# Fitting a minibinder to a DUF4258 protein

The surface this binder covered ran from a short helix of the target onto its neighbouring strands and loops. The target was a DUF4258 domain-containing protein from Rhodospirillales, and the binder was a 93-residue helical miniprotein. All structures and binding effects described here were computed, and none was measured.

Target sequence: MTLSLTAHARLTIQERGLALEWIERAIEIPDRIEADPSGPDVWRSFKIIPEAGNRIIRVVHRRDGADILVITAFLDRGAKL

Starting binder: SLEKALLELMEEYKDKLMKNGKPNEKVVKKVVKKVLKIAKKYKDFSIEVFAKIANKFLKRKEDELGIPSAKVTFYILGLDAVYNEVEEELKKQ

Backbone model:
Amino acid sequence: MTLSLTAHARLTIQERGLALEWIERAIEIPDRIEADPSGPDVWRSFKIIPEAGNRIIRVVHRRDGADILVITAFLDRGAKL
Amino acid sequence: SLEKALLELMEEYKDKLMKNGKPNEKVVKKVVKKVLKIAKKYKDFSIEVFAKIANKFLKRKEDELGIPSAKVTFYILGLDAVYNEVEEELKKQ
């Protein structure tokens, strides 16, 4: 897959101390995935990240063919799988 | 200030940049022209500064609307369309 990021996602990853590898992991082997209502082929992937104290990363992404656009990402202590 | 001008522009157009899950080309082009006009007025403008101010704007919307939010997702996609076109236009100079 080819992964690109919005300008916002690039800054957010840096500011929030997120590893790109965590985002890739959440997209490739999510613990949970659901549709994002913002548009067609927009998804929310959830993944437990042991390296981040078992917090759950939430990745909002859009698929366009083989290309995946990371729209934003967060760590969330309260997320349910 | 540059920050105030850009934040006000983003607030004015935030709900208009996307249509049917895709960038609204007509509105995006209009906003790009306005950003380029601001860029000529302020010596401290750069594509990096635009991205930082857009990020600040989007974080405020996340705080207001919660996460995840379909509206915030729309705002990110719309402003990214503007960012990409502004960046492209600046390369022509």

The binder's third helix lay along the target's H8, L11, E15 and R16. A connecting loop passed the target's R44, R58 and F74, and the fourth helix reached from its P37 and S38 across I71 to T6 and A7. Each trial mutated the running best, initially this starting design.

## The third helix and its neighbours

Trial 1 combined E62->Q in the third helix with I76->Y in the fourth, and predicted affinity fell sharply. The binder's E62 had formed a salt bridge with the target's R16, while I76 had nestled among the target's T6, H8, I71 and T72. The mutant could not be placed with confidence, so whether the lost charge or the bulky ring mattered more remained open.

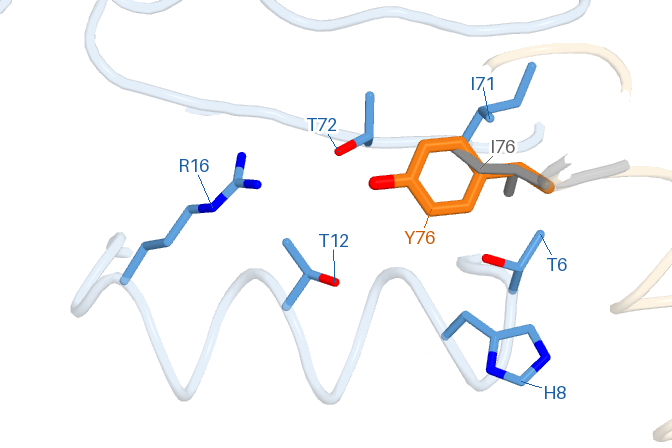
I76->Y near the target's T6, H8, I71 and T72, with the old side chain gray, the new one orange and target residues blue. Here and below, any dashes link polar atoms that lie close in one sampled model; a bond that most other predictions lack is treated as absent in the text.

Trial 2, K52->E, left predicted affinity about level. Either side chain only grazed the target's L11, which may be why this third-helix position tolerated a charge reversal. The starting design stayed in place.

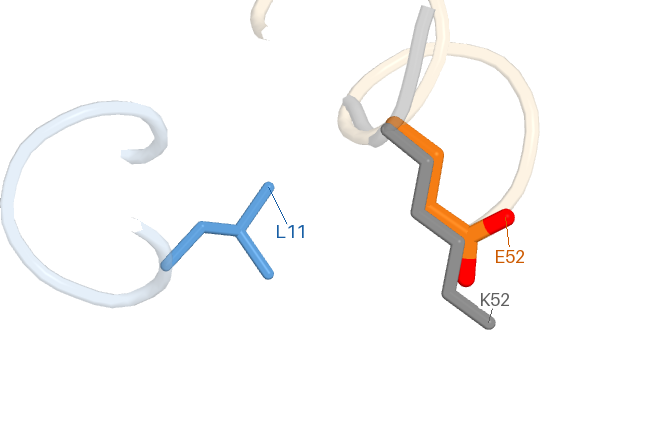
K52->E beside the target's L11.

In trial 3, A51->R, N55->R and K59->R were strongly disfavored by the calculation. R51 pressed against the target's A7 and L11. R55 gained a salt bridge with the target's E15 but lost the asparagine's hydrogen bond to H8. Both R55 and R59 sat near the target's R16, so repulsion may have outweighed the new contacts.

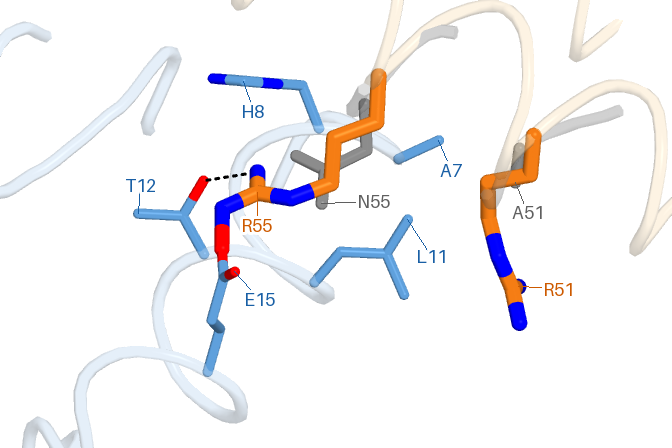
N55->R and A51->R by the target's A7, H8, L11, T12 and E15.

With E62->I alone, in trial 4, the binder was less likely to bind, by the model. Isoleucine gave up the salt bridge to the target's R16 and merely brushed H8, apparently a poor exchange.

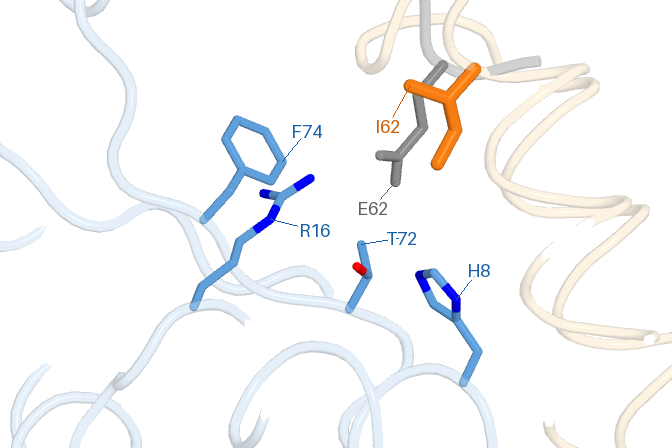
E62->I near the target's H8, R16, T72 and F74.

## The connecting loop and the helices on either side

Trial 5 made A70->K at the start of the fourth helix, and predicted affinity fell. Alanine had rested against the target's P37 and S38, whereas lysine kept only S38. A long, charged side chain probably fitted poorly against that loop.

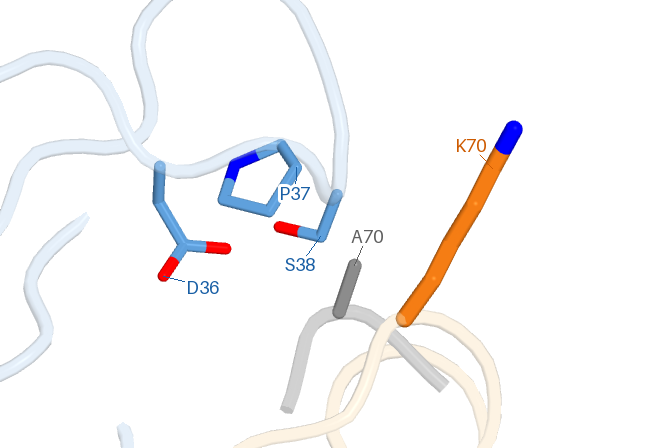
A70->K beside the target's D36, P37 and S38.

Trial 6 paired I67->Y with A70->S, and the calculation had no real preference. Serine preserved both of alanine's contacts. Tyrosine, in the binder's loop, lost isoleucine's contact with the target's F74 and found no lasting replacement, suggesting that this packing was dispensable. Neither mutation was kept.

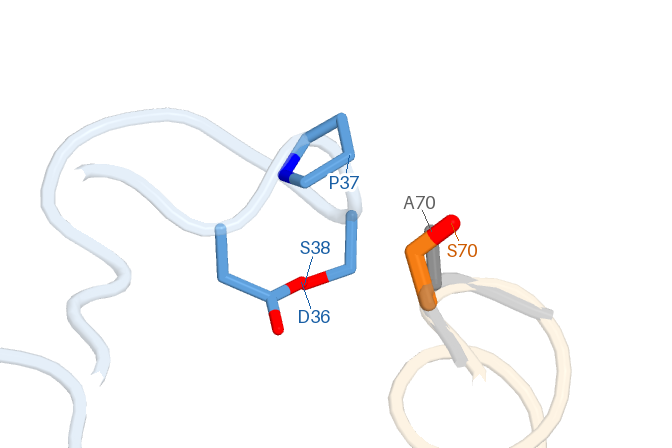
A70->S beside the target's D36, P37 and S38.

I67->E, in trial 7, was favored by the calculation and became the running best. The contacts did not explain why: glutamate lost the packing on the target's F74 and lay near the like-charged D76. A general attraction to the target's nearby arginines was possible, but no salt bridge appeared at position 67 in this structure.

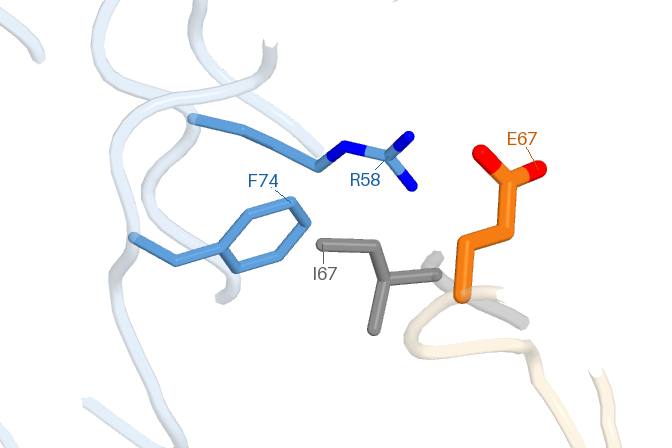
I67->E near the target's R58 and F74.

Trial 8 tested E62->R, and predicted affinity dropped steeply. The salt bridge with the target's R16 gave way to two positive charges side by side. This loss exceeded the one with isoleucine, as might be expected if repulsion were added to a missing attraction.

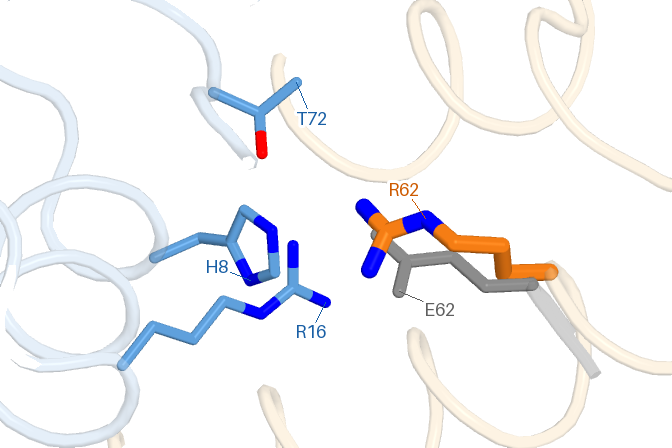
E62->R near the target's H8, R16 and T72.

The calculation disfavored P68->F in trial 9. In the running best, this loop proline lay against the target's F74. Phenylalanine spread across the target's R44, R58, V60 and F74, and its backbone hydrogen-bonded to R44. The richer contacts did not account for the decline, though accommodating the ring may have strained the loop.

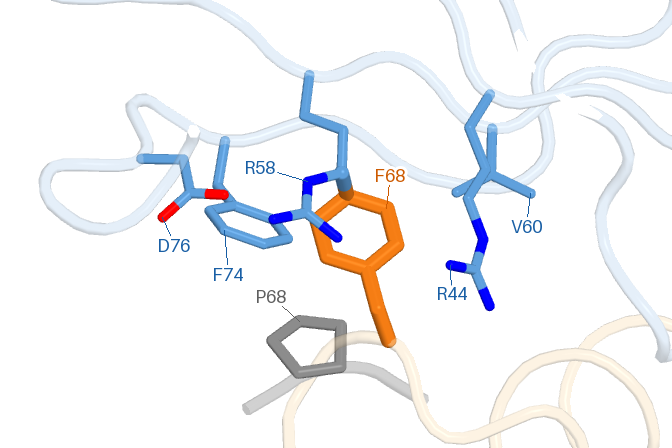
P68->F among the target's R44, R58, V60, F74 and D76.

Trial 10 brought together A51->F, P68->Y and A70->I, leaving the binder far less likely to bind, by the model. F51 gained packing on the target's A7 and L11, and I70 retained P37 and S38, but Y68 hardly reached R58 and F74. The binder's N55 also lost its hydrogen bond to the target's E15. The added bulk may have shifted the fit, with no single mutation clearly responsible.

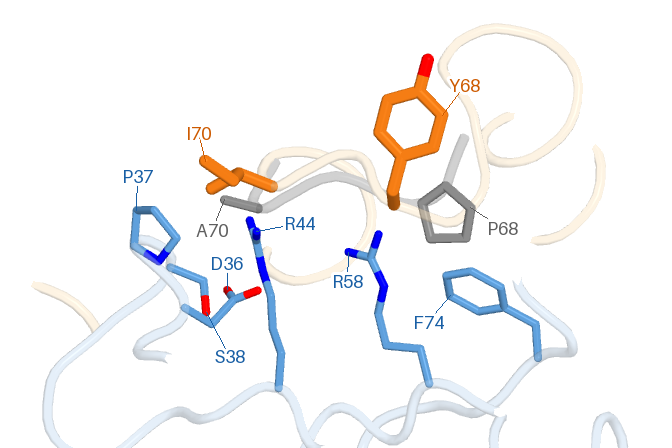
A70->I and P68->Y near the target's P37, S38, R44, R58 and F74.

## Across both contact helices

Predicted affinity fell heavily in trial 11, with N55->A, E62->F and L77->H. Alanine could not make the asparagine's hydrogen bonds to the target's H8 and E15, and phenylalanine could not pair with R16. The salt bridge from the binder's K59 to E15 vanished too. H77, in the fourth helix, kept leucine's contact with the target's I71 and added its R62, evidently too little to offset the dismantled polar network.

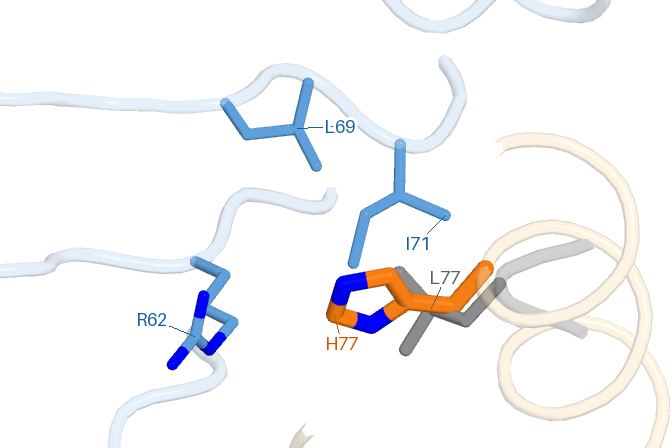
L77->H by the target's R62, L69 and I71.

Trial 12, comprising E67->R, A70->V and Y83->F, was disfavored by the calculation. R67 touched the target's F74 but brought positive charge near R16. V70 kept alanine's contacts. F83 still lay on the target's A7 but lacked the hydroxyl that had bonded to R10 in the running best. Any of these could have contributed.

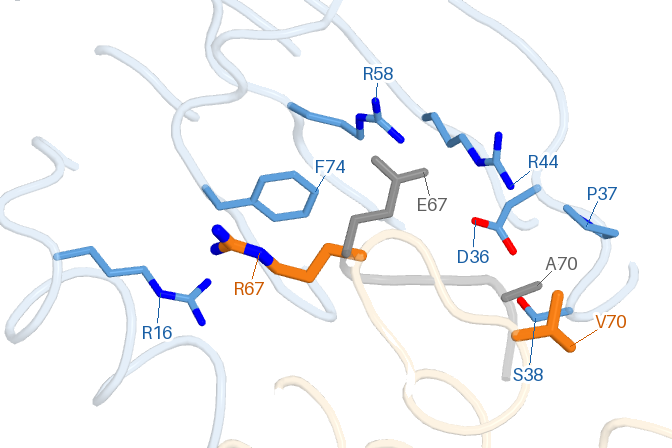
A70->V and E67->R near the target's R16, P37, S38, R58 and F74.

After N55->T, P68->V and L77->F in trial 13, the model judged binding much less likely. The short, branched threonine only skimmed the target's helix, losing the hydrogen bonds to H8 and E15. V68 kept proline's contact with the target's F74, and F77 extended from I71 to V42 and R62. Lost hydrogen bonds and crowding by the ring were both plausible costs.

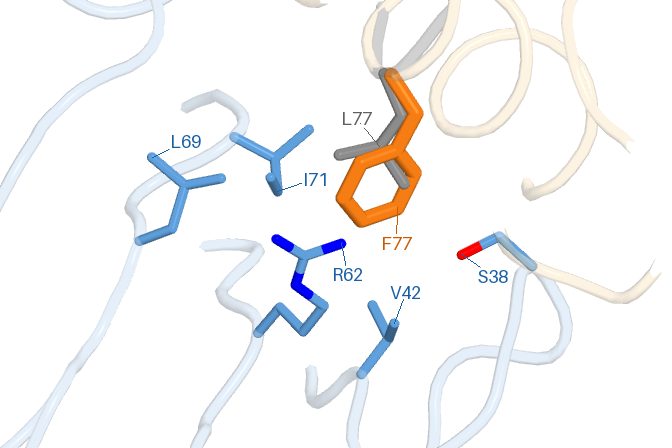
L77->F among the target's S38, V42, R62, L69 and I71.

Trial 14 joined N55->H with the binder's F74->L, and predicted affinity rose. Histidine preserved the hydrogen bonds to the target's H8 and E15 while packing along H8, L11, T12 and E15. Leucine settled against the target's S38, which phenylalanine had scarcely reached. Meanwhile the binder's E62 traded its R16 salt bridge for a hydrogen bond to H8 and contact with the target's F74. Closer packing at either mutated site may have helped, and both mutations entered the running best.

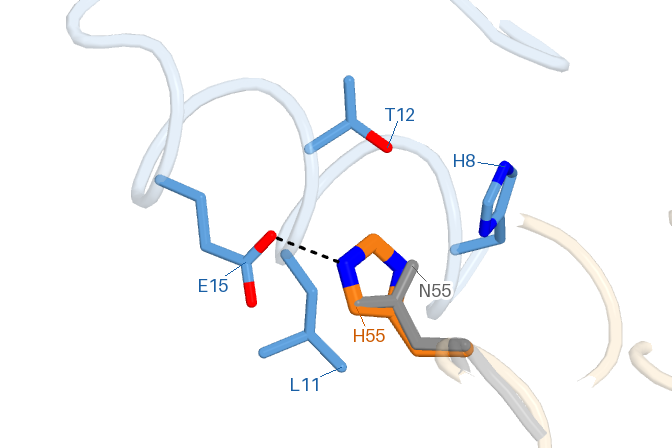
N55->H against the target's H8, L11, T12 and E15.

The calculation strongly disfavored trial 15: H55->E, K59->R and I76->T. E55 still bonded to the target's H8 but now faced E15 with a like charge. R59 kept its salt bridge to E15 while approaching the target's positive R16. The smaller T76 lost the target's T6 and T72. Repulsion and looser packing probably acted together.

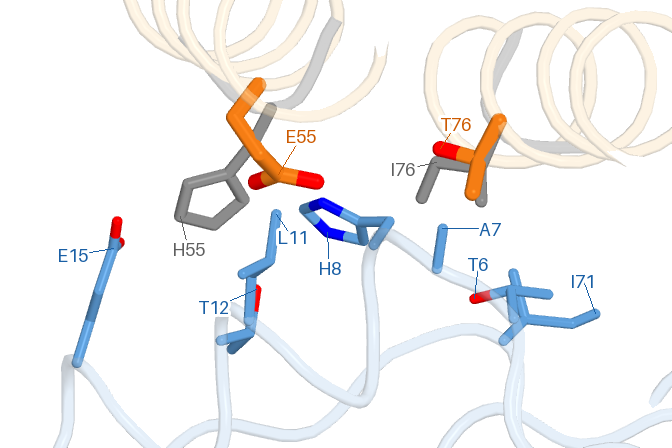
H55->E and I76->T near the target's T6, H8, L11, E15 and I71.

Trial 16 introduced L58->F, E67->R and L77->M, with essentially no change in predicted affinity. F58 lay on the target's H8 as leucine had, and M77 kept I71 while adding the target's R62. R67 formed a salt bridge with the target's D76 but sat close to its R16 and R58, so gains and losses may have cancelled. The running best was retained.

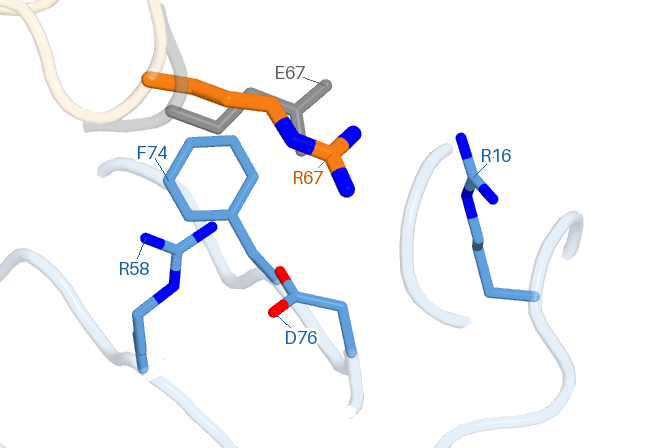
E67->R among the target's R16, R58, F74 and D76.

## The loop and the fourth helix

With D63->A, P68->A and A70->S, trial 17 was more likely to bind, by the model, and became the running best. Position 63 had no stable target contact before or after. A68 only brushed the target's R44 and R58, where proline had packed, and S70 kept P37 but lost S38. The clearest gains lay elsewhere, as the binder's E62 and E67 both formed salt bridges with the target's R16. The mutations may have let the loop settle differently, though none could be credited alone.

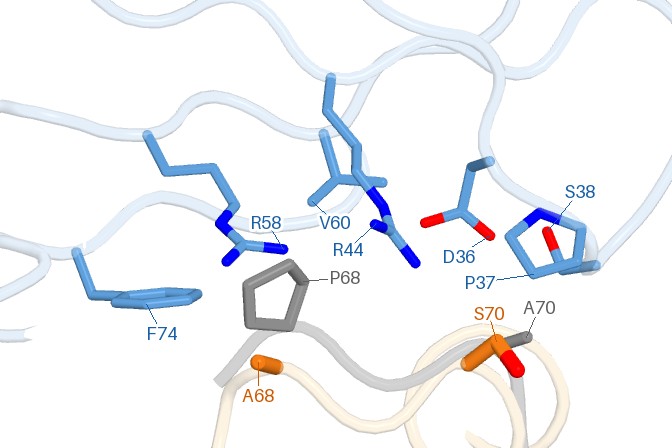
A70->S and P68->A near the target's P37, S38, R44, R58 and F74.

Trial 18 made I76->L and L77->F, and predicted affinity fell a long way. L76 lost the target's T72, while F77 again reached beyond I71 to the target's V42 and R62. The binder's T73 slipped off I71, and its D80 lost a hydrogen bond to the backbone of the target's A7. This suggested that the altered shapes disturbed the seating of the fourth helix.

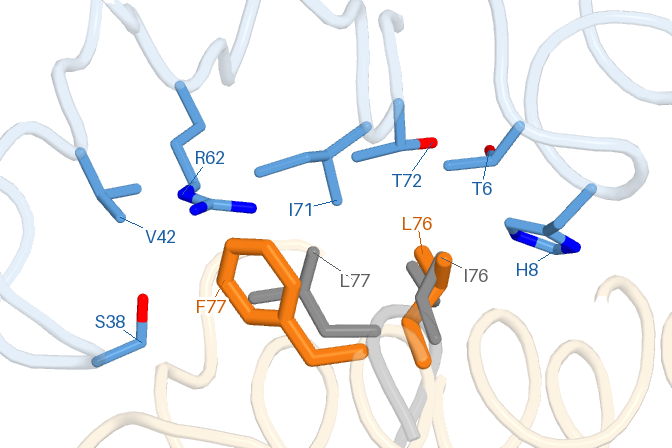
I76->L and L77->F among the target's T6, H8, V42, R62, I71 and T72.

## The whole interface

The best design overall came from trial 17 and carried N55->H, D63->A, I67->E, P68->A, A70->S and F74->L. The calculation favored it greatly over the start and placed its interface with confidence.

Final binder: SLEKALLELMEEYKDKLMKNGKPNEKVVKKVVKKVLKIAKKYKDFSIEVFAKIAHKFLKRKEAELGEASSKVTLYILGLDAVYNEVEEELKKQ

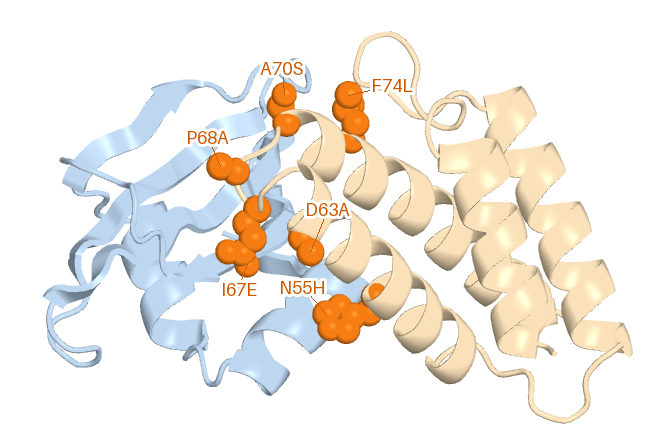
The final complex, with the target pale blue, the binder pale orange and side chains that differ from the start as orange spheres.

Along the target's helix, the predictions favored complementary polar chemistry. Binder position 55 did best with histidine or asparagine, each able to hydrogen-bond to both H8 and E15. The binder's K59 paired with the target's E15, E48 with R10, and E62 and E67 with R16, while L58 covered H8. Single mutations supported glutamate at 62 and 67 most directly.

Along the binder's fourth helix, the predictions favored a close fit with moderate bulk: isoleucine at 76 among the target's T6, H8, I71 and T72, and leucines at 77 and 74 against I71 and S38 respectively. The binder's T73, D80 and Y83 completed that face. Small residues suited binder positions 68 and 70.

The predictions argued against removing or reversing the charge at binder position 62, placing phenylalanine at 68, or putting lysine at 70. An acid at 55, arginine at 59, aromatic rings at 77 and replacements for I76 also appeared only in disfavored designs, although always alongside other mutations. Extra contacts alone were a poor guide to predicted affinity on this surface.